An aspartate, holding out its charge from a helix, marks one end of a largely oily site on the target, UPF0122 protein DWB64_02470 from Eubacteriales.

Target sequence: MIEKKLELTLLFDFYGELLTEKQEEVMSLYLIDDYGFVEIGENLSISRQAVYDKIKKSTKMLYDYEDRLGLVKRYNERQLKLMNVVSKLESLRAYQETDGLNDIIEEVQAILSL

Starting binder: SKQLKQKKKLLKVLQKLIAAQKKIVRRLAKRVDKAAEKAGNSEGSKKRLRRLKRILRFELRILRRLRRAAEDLEEVIEEMEEEEEEQ

Co-folded model of the target and the binder:
Amino acid sequence: MIEKKLELTLLFDFYGELLTEKQEEVMSLYLIDDYGFVEIGENLSISRQAVYDKIKKSTKMLYDYEDRLGLVKRYNERQLKLMNVVSKLESLRAYQETDGLNDIIEEVQAILSL
Amino acid sequence: SKQLKQKKKLLKVLQKLIAAQKKIVRRLAKRVDKAAEKAGNSEGSKKRLRRLKRILRFELRILRRLRRAAEDLEEVIEEMEEEEEEQ
Repeated sequence: MIEKKLELTLLFDFYGELLTEKQEEVMSLYLIDDYGFVEIGENLSISRQAVYDKIKKSTKMLYDYEDRLGLVKRYNERQLKLMNVVSKLESLRAYQETDGLNDIIEEVQAILSL
Repeated sequence: SKQLKQKKKLLKVLQKLIAAQKKIVRRLAKRVDKAAEKAGNSEGSKKRLRRLKRILRFELRILRRLRRAAEDLEEVIEEMEEEEEEQ
């Protein structure tokens, strides 16, 4: 499924280094180079079934990592907070207003704790 | 004063945020370099490279804006310290 493939590519960007070298190679051919199972098998001198099994296992591992670690979720939360902080800082007009400084400090501290 | 202390606290946490943002930029730049070394054969790898470059540009822009905000805050703090010393 193409939509699932795009989602997997995002997970692969975050967690691909936690896979074995062989799993990373197979997933890169599948997700980045957009090869079919037969083409991957020819490239790596393994059967089409072995390719399917390795992709299936690697896919499960990527989702399991996100279920446990939540790095994609935390990154997205960080980016939203970061944009808010920058916007608020730029709106203070040379730091003449002191209302809202504590809110910004708290938001920065929240980002740093992620 | 309370206001000076509050601004110094803000500067301190901003400096930590800038350091953290620099680490993210460095990691992303390495990923862009690695993706550029692998790009060339498929439209998918070229699309990934363009996406990573766009993300890097965004993170660099955020870093620049944070640095500017911290520099402006430093100037305000220095002015406030001079005013308090004149009292």

The 87-residue minibinder presents two helices joined by a loop. Every structure and every change in binding described here is a computer prediction, not an experimental observation. Each mutant is built on the running best and compared with it. Residues belong to the binder unless marked as the target's.

## Mutant 1

Q: What does p.Leu10Ala/p.Ile24Leu/p.Ala69Leu do to the starting design?

A: It scores about level, so the start remains the running best. On the first helix, Ala10 gives up target Leu89 and Tyr95 but touches Leu101, while Leu24 trades target Arg78 for Tyr75. On the second, the larger Leu69 adds target Val86 and Glu90, perhaps offsetting the lost bulk.

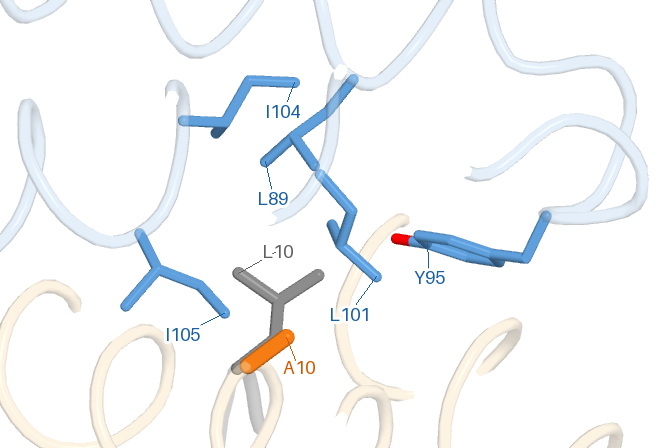
Substitution p.Leu10Ala near target Leu89, Tyr95 and Ile105, with the old side chain gray, the new one orange and target residues blue. Throughout, dashed lines are the polar contacts of just the one model drawn; a bond that most other predictions lack is treated as absent in the text.

## Mutant 2

Q: How does p.Leu10Gly/p.Ser42Ala/p.Ile62Met fare?

A: It is predicted to be harmless and is not kept. Gly10 only grazes target Ile105, Ala42 in the loop lacks the hydroxyl that bonded to target Asp33, and Met62 still rests on target Leu82 and Val86. The contacts do not explain why these losses cost so little.

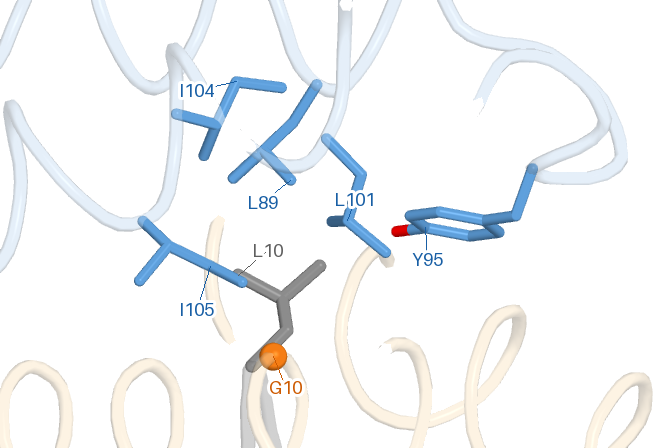
Substitution p.Leu10Gly beside target Leu89, Tyr95 and Ile105.

## Mutant 3

Q: What follows from p.Arg48Tyr/p.Arg61Trp, both on the second helix?

A: The calculation favors the pair, which becomes the running best. Arg48 forms a salt bridge with target Asp13 and leans on Ile32. Tyr48 hydrogen-bonds to that aspartate instead and lies against target Thr9, Asp13 and Ile32. Trp61 reaches target Met83, where arginine has no steady partner. Either ring could supply the gain by covering more surface.

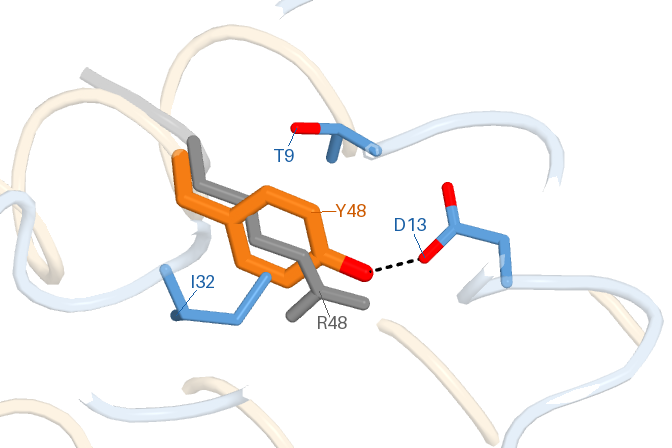
Substitution p.Arg48Tyr with target Thr9, Asp13 and Ile32.

## Mutant 4

Q: How does adding charges with p.Leu14Glu/p.Gly44Arg turn out?

A: It is expected to reduce affinity and is dropped. Arg44 gains a salt bridge to target Glu39 and settles on Asp33, Asp34 and Tyr35, but Ser42 loses its hold there. Glu14 hydrogen-bonds to target Tyr95 while placing a charge against oily Leu89. The disturbed loop or that mismatch may outweigh the new bonds.

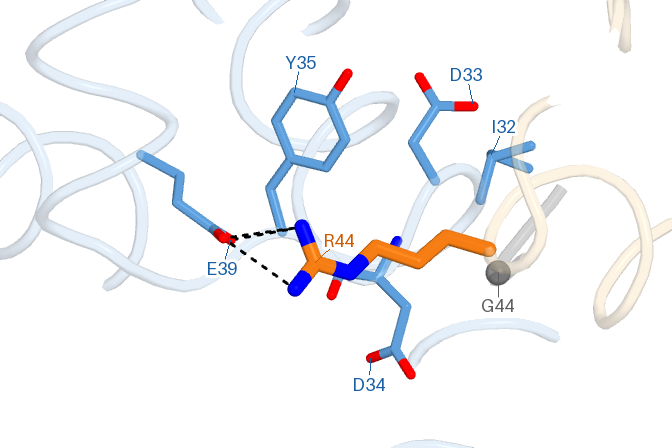
Substitution p.Gly44Arg near target Asp33, Asp34, Tyr35 and Glu39.

## Mutant 5

Q: Does p.Glu59Asp/p.Ala69Ser shift the prediction?

A: It scores alongside the running best, which stays. The shorter Asp59 loses a hydrogen bond to target Tyr75 but retains one to Gln79. Ser69, like alanine, fits against target Leu89 and bonds through the backbone to Tyr95.

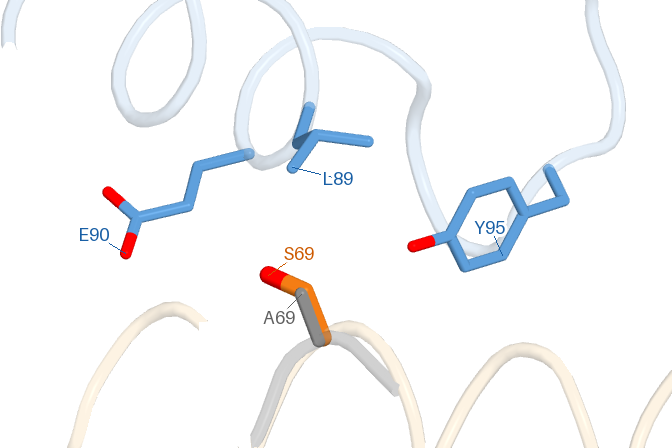
Substitution p.Ala69Ser beside target Leu89, Glu90 and Tyr95.

## Mutant 6

Q: What comes of p.Val13Leu/p.Tyr48Phe?

A: This mutant is disfavored by the calculation. Without a hydroxyl, Phe48 cannot hydrogen-bond to target Asp13, and it merely brushes Thr9. Leu13 leaves target Ile105 for Gln109 and Leu112, keeping Val108. The hydroxyl plausibly anchors the ring, though the leucine could share the blame.

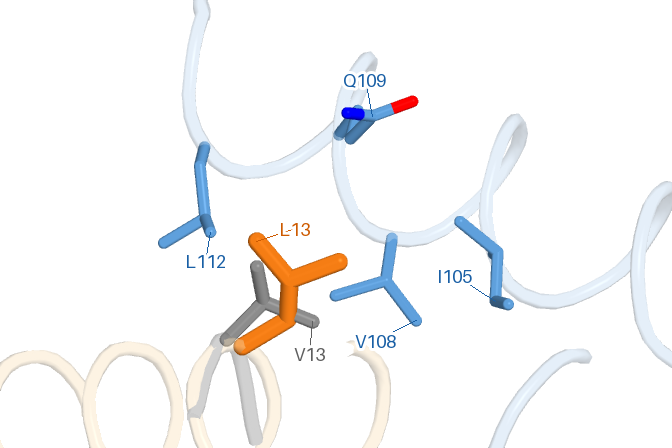
Substitution p.Val13Leu near target Ile105, Val108, Gln109 and Leu112, with the old binder laid onto the new pose.

## Mutant 7

Q: Where does p.Lys7Tyr/p.Ile55Met/p.Phe58Tyr land?

A: The calculation is indifferent, and nothing carries forward. Tyr7 exchanges lysine's hydrogen bond to the backbone of target Tyr95 for contact with Thr98. Residue 55 skims target Tyr75 either way, and Tyr58 sits more loosely on target Met83 than phenylalanine does.

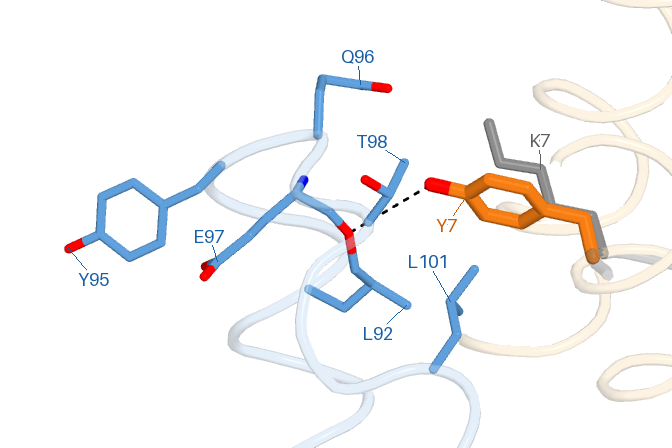
Substitution p.Lys7Tyr near target Tyr95, Thr98 and Leu101.

## Mutant 8

Q: What happens with p.Lys7Ile/p.Tyr48Arg?

A: It scores below the running best. Arg48 recovers its salt bridge with target Asp13 but lacks the ring's contact with Thr9. Ile7 keeps target Leu101 and loses Tyr95. Since the previous mutant tolerates losing Lys7, residue 48 is the likelier cause.

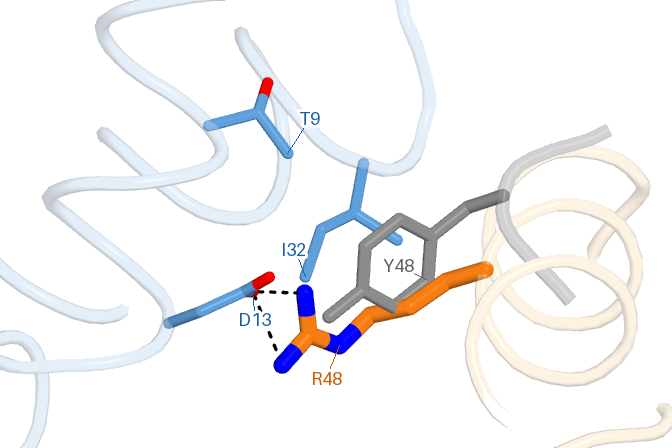
Substitution p.Tyr48Arg with target Thr9, Asp13 and Ile32.

## Mutant 9

Q: How are the hydrophobic substitutions p.Leu10Phe/p.Glu59Ile received?

A: They are predicted to be very harmful. Phe10 wedges among target Leu89, Leu101, Ile104 and Ile105, while nearby Lys7 and Lys9 lose contacts, which may signal crowding. Ile59 cannot make glutamate's hydrogen bonds to target Tyr75 and Gln79.

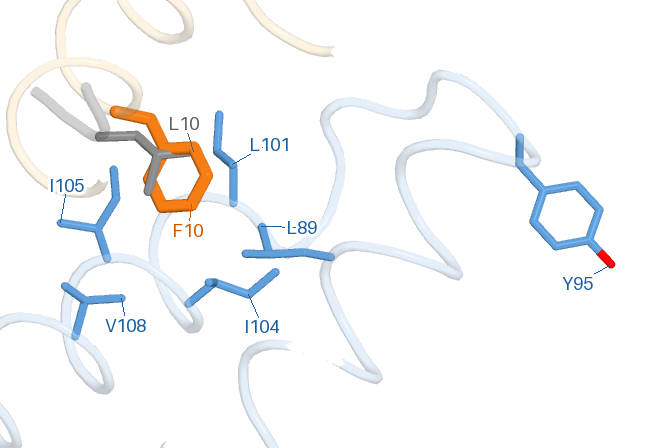
Substitution p.Leu10Phe among target Leu89, Leu101, Ile104 and Ile105.

## Mutant 10

Q: What is the effect of p.Ala20Val/p.Ser45Phe?

A: The pair is expected to reduce affinity. Val20, like alanine, hardly reaches target Arg78 and Leu112. Phe45 preserves a backbone hydrogen bond with target Ile32 and adds packing on Ile32 and Asp33, but Ser42 no longer nestles against target Asp33 and Tyr35. Bulk beside the loop may unseat it.

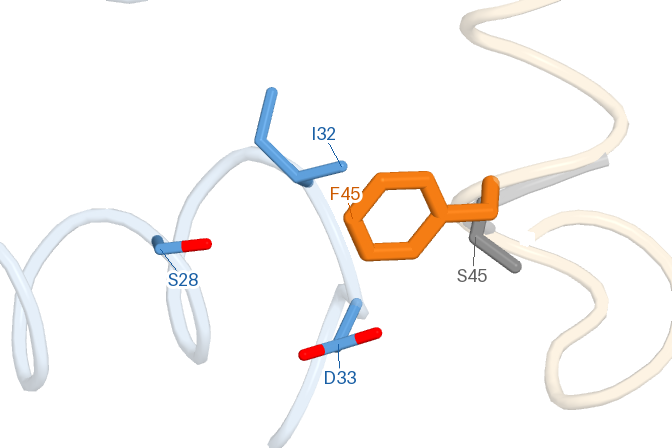
Substitution p.Ser45Phe near target Ser28, Ile32 and Asp33.

## Mutant 11

Q: How does p.Gln6Ser/p.Ile62Met/p.Arg65Met compare?

A: It scores much the same and is set aside. Ser6 loses glutamine's hydrogen bond to target Asn102. Met62 holds target Leu82 and trades Met83 for Val86. Met65 touches target Val86 and Glu90 without arginine's salt bridge, suggesting that these polar links are dispensable.

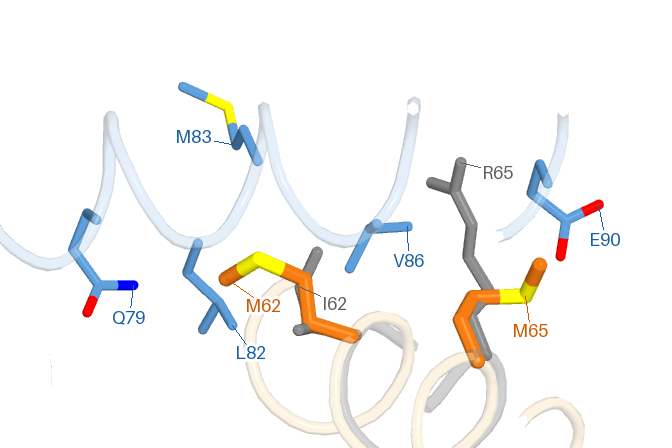
Substitutions p.Ile62Met/p.Arg65Met along target Leu82, Met83, Val86 and Glu90.

## Mutant 12

Q: What about replacing two arginines through p.Arg31Lys/p.Arg65Val?

A: No real change in affinity is expected, so the running best stands. Lys31, on the first helix, keeps a hydrogen bond to the backbone of target Asp13 but not the salt bridge. Val65 retains target Val86 and loses Glu90. Water may compete for such charge pairs, limiting their worth.

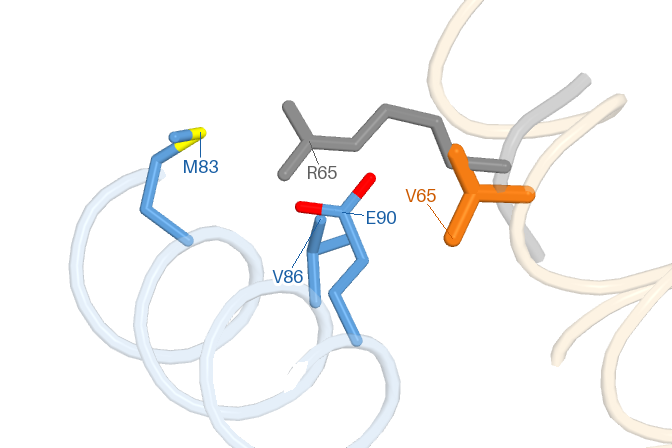
Substitution p.Arg65Val near target Met83, Val86 and Glu90.

## Mutant 13

Q: What does p.Leu10Met/p.Leu17Ile/p.Ile62Tyr bring?

A: It scores far below the running best. No reliable bound arrangement emerges, so the new contacts are unknown. All three original residues meet oily target surface, Leu17 at target Leu82, Val108 and Ile111. Reshaping them together may spoil the fit, but no single culprit can be named.

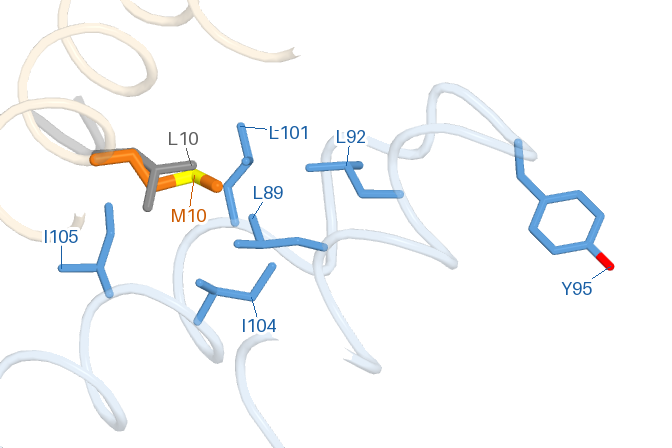
Substitution p.Leu10Met with target Leu89, Tyr95 and Ile105.

## Mutant 14

Q: Does p.Leu14Gln/p.Leu73Tyr make a difference?

A: It is predicted to be harmless, without earning a place. Gln14 still lies on target Leu89, so an uncharged polar residue seems acceptable there. Tyr73, far along the second helix, touches target Leu92 in place of Tyr95.

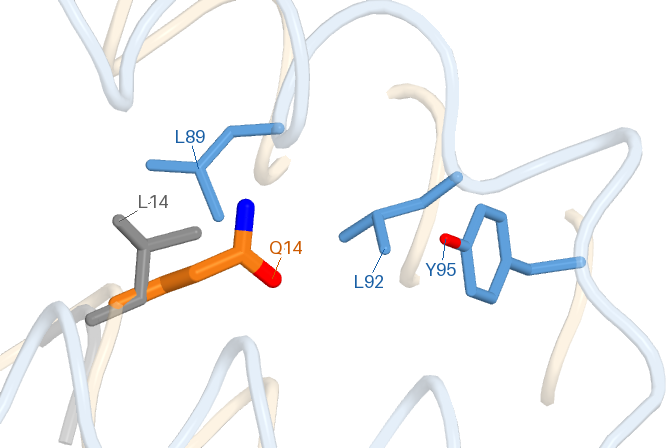
Substitution p.Leu14Gln beside target Leu89, Leu92 and Tyr95.

## Mutant 15

Q: How does the calculation treat p.Ser42Gln/p.Leu73Glu?

A: It is neither favored nor disfavored, and is not retained. Gln42 moves the loop's hydrogen bond from target Asp33 to Tyr35, while Ser45 picks up Asp33. Glu73 abandons target Tyr95, but Asp72 gains a salt bridge to target Arg93. Neighbors appear to compensate.

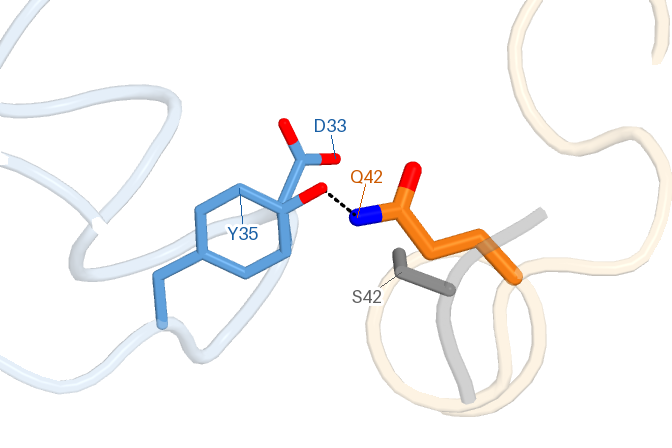
Substitution p.Ser42Gln with target Asp33 and Tyr35.

## Mutant 16

Q: What results from p.Gln6Leu/p.Lys7Arg/p.Tyr48Leu?

A: The calculation disfavors it. Leu6 spreads over target Thr98, Leu101, Asn102 and Ile105, and Arg7 adds a hydrogen bond to the backbone of target Gln96. Leu48, however, loses target Thr9 and Asp13 and scarcely meets Ile32, which probably outweighs those additions.

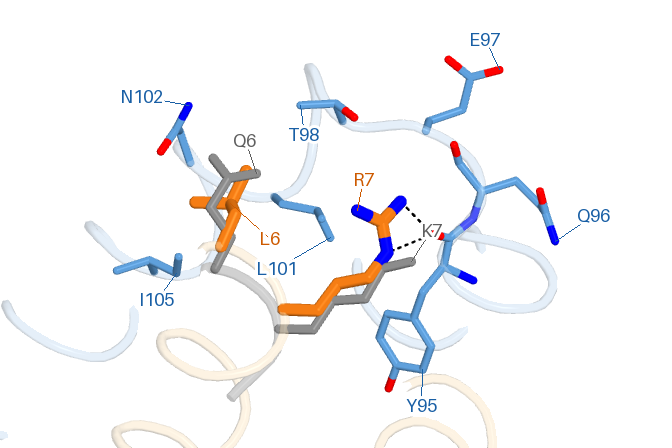
Substitutions p.Gln6Leu/p.Lys7Arg near target Tyr95, Gln96, Leu101 and Asn102.

## Mutant 17

Q: Where does p.Leu10Ile/p.Tyr48Asp/p.Arg65Met stand?

A: It is expected to reduce affinity sharply. Asp48 keeps only target Ile32 and brings negative charge near target Asp13, where repulsion is plausible. Ile10 loses target Leu89 and Tyr95 while gaining Leu101. Met65, still on target Val86, is tolerated in mutant 11 and so is less suspect.

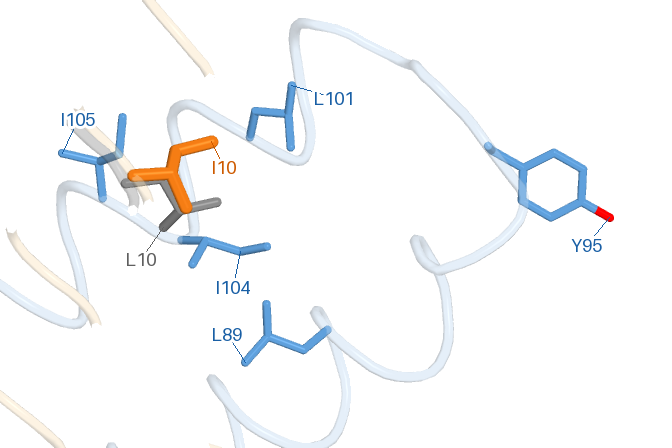
Substitution p.Leu10Ile among target Leu89, Leu101 and Ile105.

## Mutant 18

Q: What does p.Gln3Met/p.Lys16Phe do on the first helix?

A: It scores on a par with the running best, which remains. Met3 touches target Thr98 and Phe16 touches target Leu112, just as their predecessors do. Oilier side chains find no new partners here.

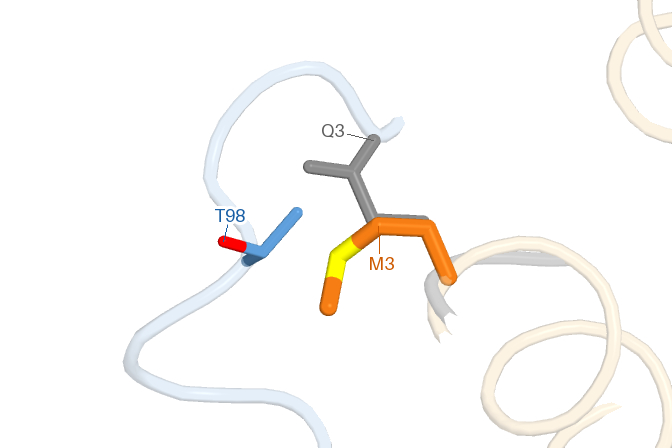
Substitution p.Gln3Met beside target Thr98.

## Mutant 19

Q: What is the outcome of p.Lys38Arg/p.Glu59Asn/p.Leu73Arg?

A: The trio is predicted to be helpful and becomes the running best. Arg38, late in the first helix, forms a salt bridge with target Asp33, where lysine has no lasting contact. Asn59 keeps the hydrogen bond to target Gln79 but not Tyr75, and Arg73 moves from target Tyr95 to Leu92. The new bridge is a plausible contributor, though no mutant isolates it.

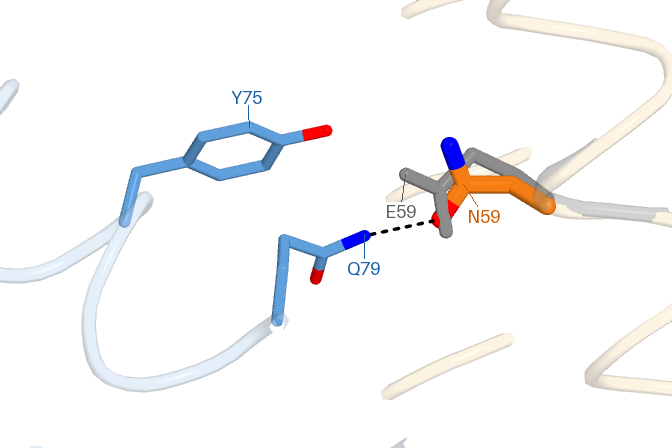
Substitution p.Glu59Asn with target Tyr75 and Gln79.

## What the predictions favor

The overall best carries p.Lys38Arg/p.Arg48Tyr/p.Glu59Asn/p.Arg61Trp/p.Leu73Arg and scores above the start, with a confidently modelled interface.

Final binder: SKQLKQKKKLLKVLQKLIAAQKKIVRRLAKRVDKAAERAGNSEGSKKYLRRLKRILRFNLWILRRLRRAAEDREEVIEEMEEEEEEQ

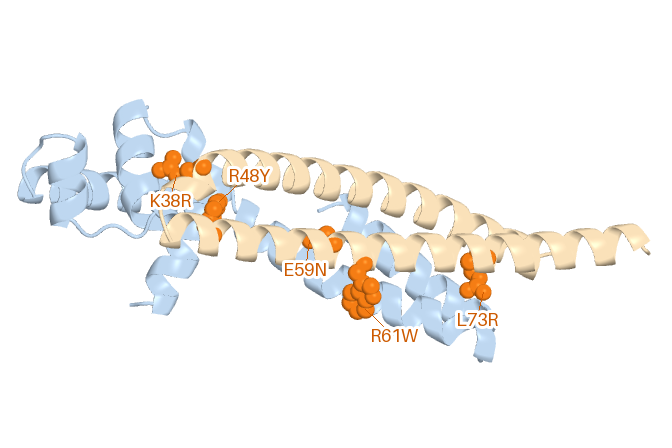
The final complex, with the target pale blue, the binder pale orange and side chains that differ from the start as orange spheres.

The predictions favor aliphatic side chains at binder positions 10, 13, 17 and 62, facing target Leu82, Val86, Leu89, Ile105 and Val108. Smaller residues pass at 10 and methionine passes at 62, whereas mutants with phenylalanine, methionine or isoleucine at 10 fare badly, always alongside other substitutions.

At 48 they favor tyrosine, whose ring covers target Thr9 and Ile32 while its hydroxyl can bond to Asp13. Every mutant replacing it scores lower. The best design also offers arginine at 38 to target Asp33 and a polar side chain at 59 to target Gln79. Trp61 arrives with Tyr48 but has no steady contact in the final model, so its role is uncertain.

Positions 3, 16, 65 and 73 appear forgiving. The predictions caution against bulk at 44 and 45, an acid at 14 or 48, and a purely oily residue at 59, although each warning rests on substitutions made in combination.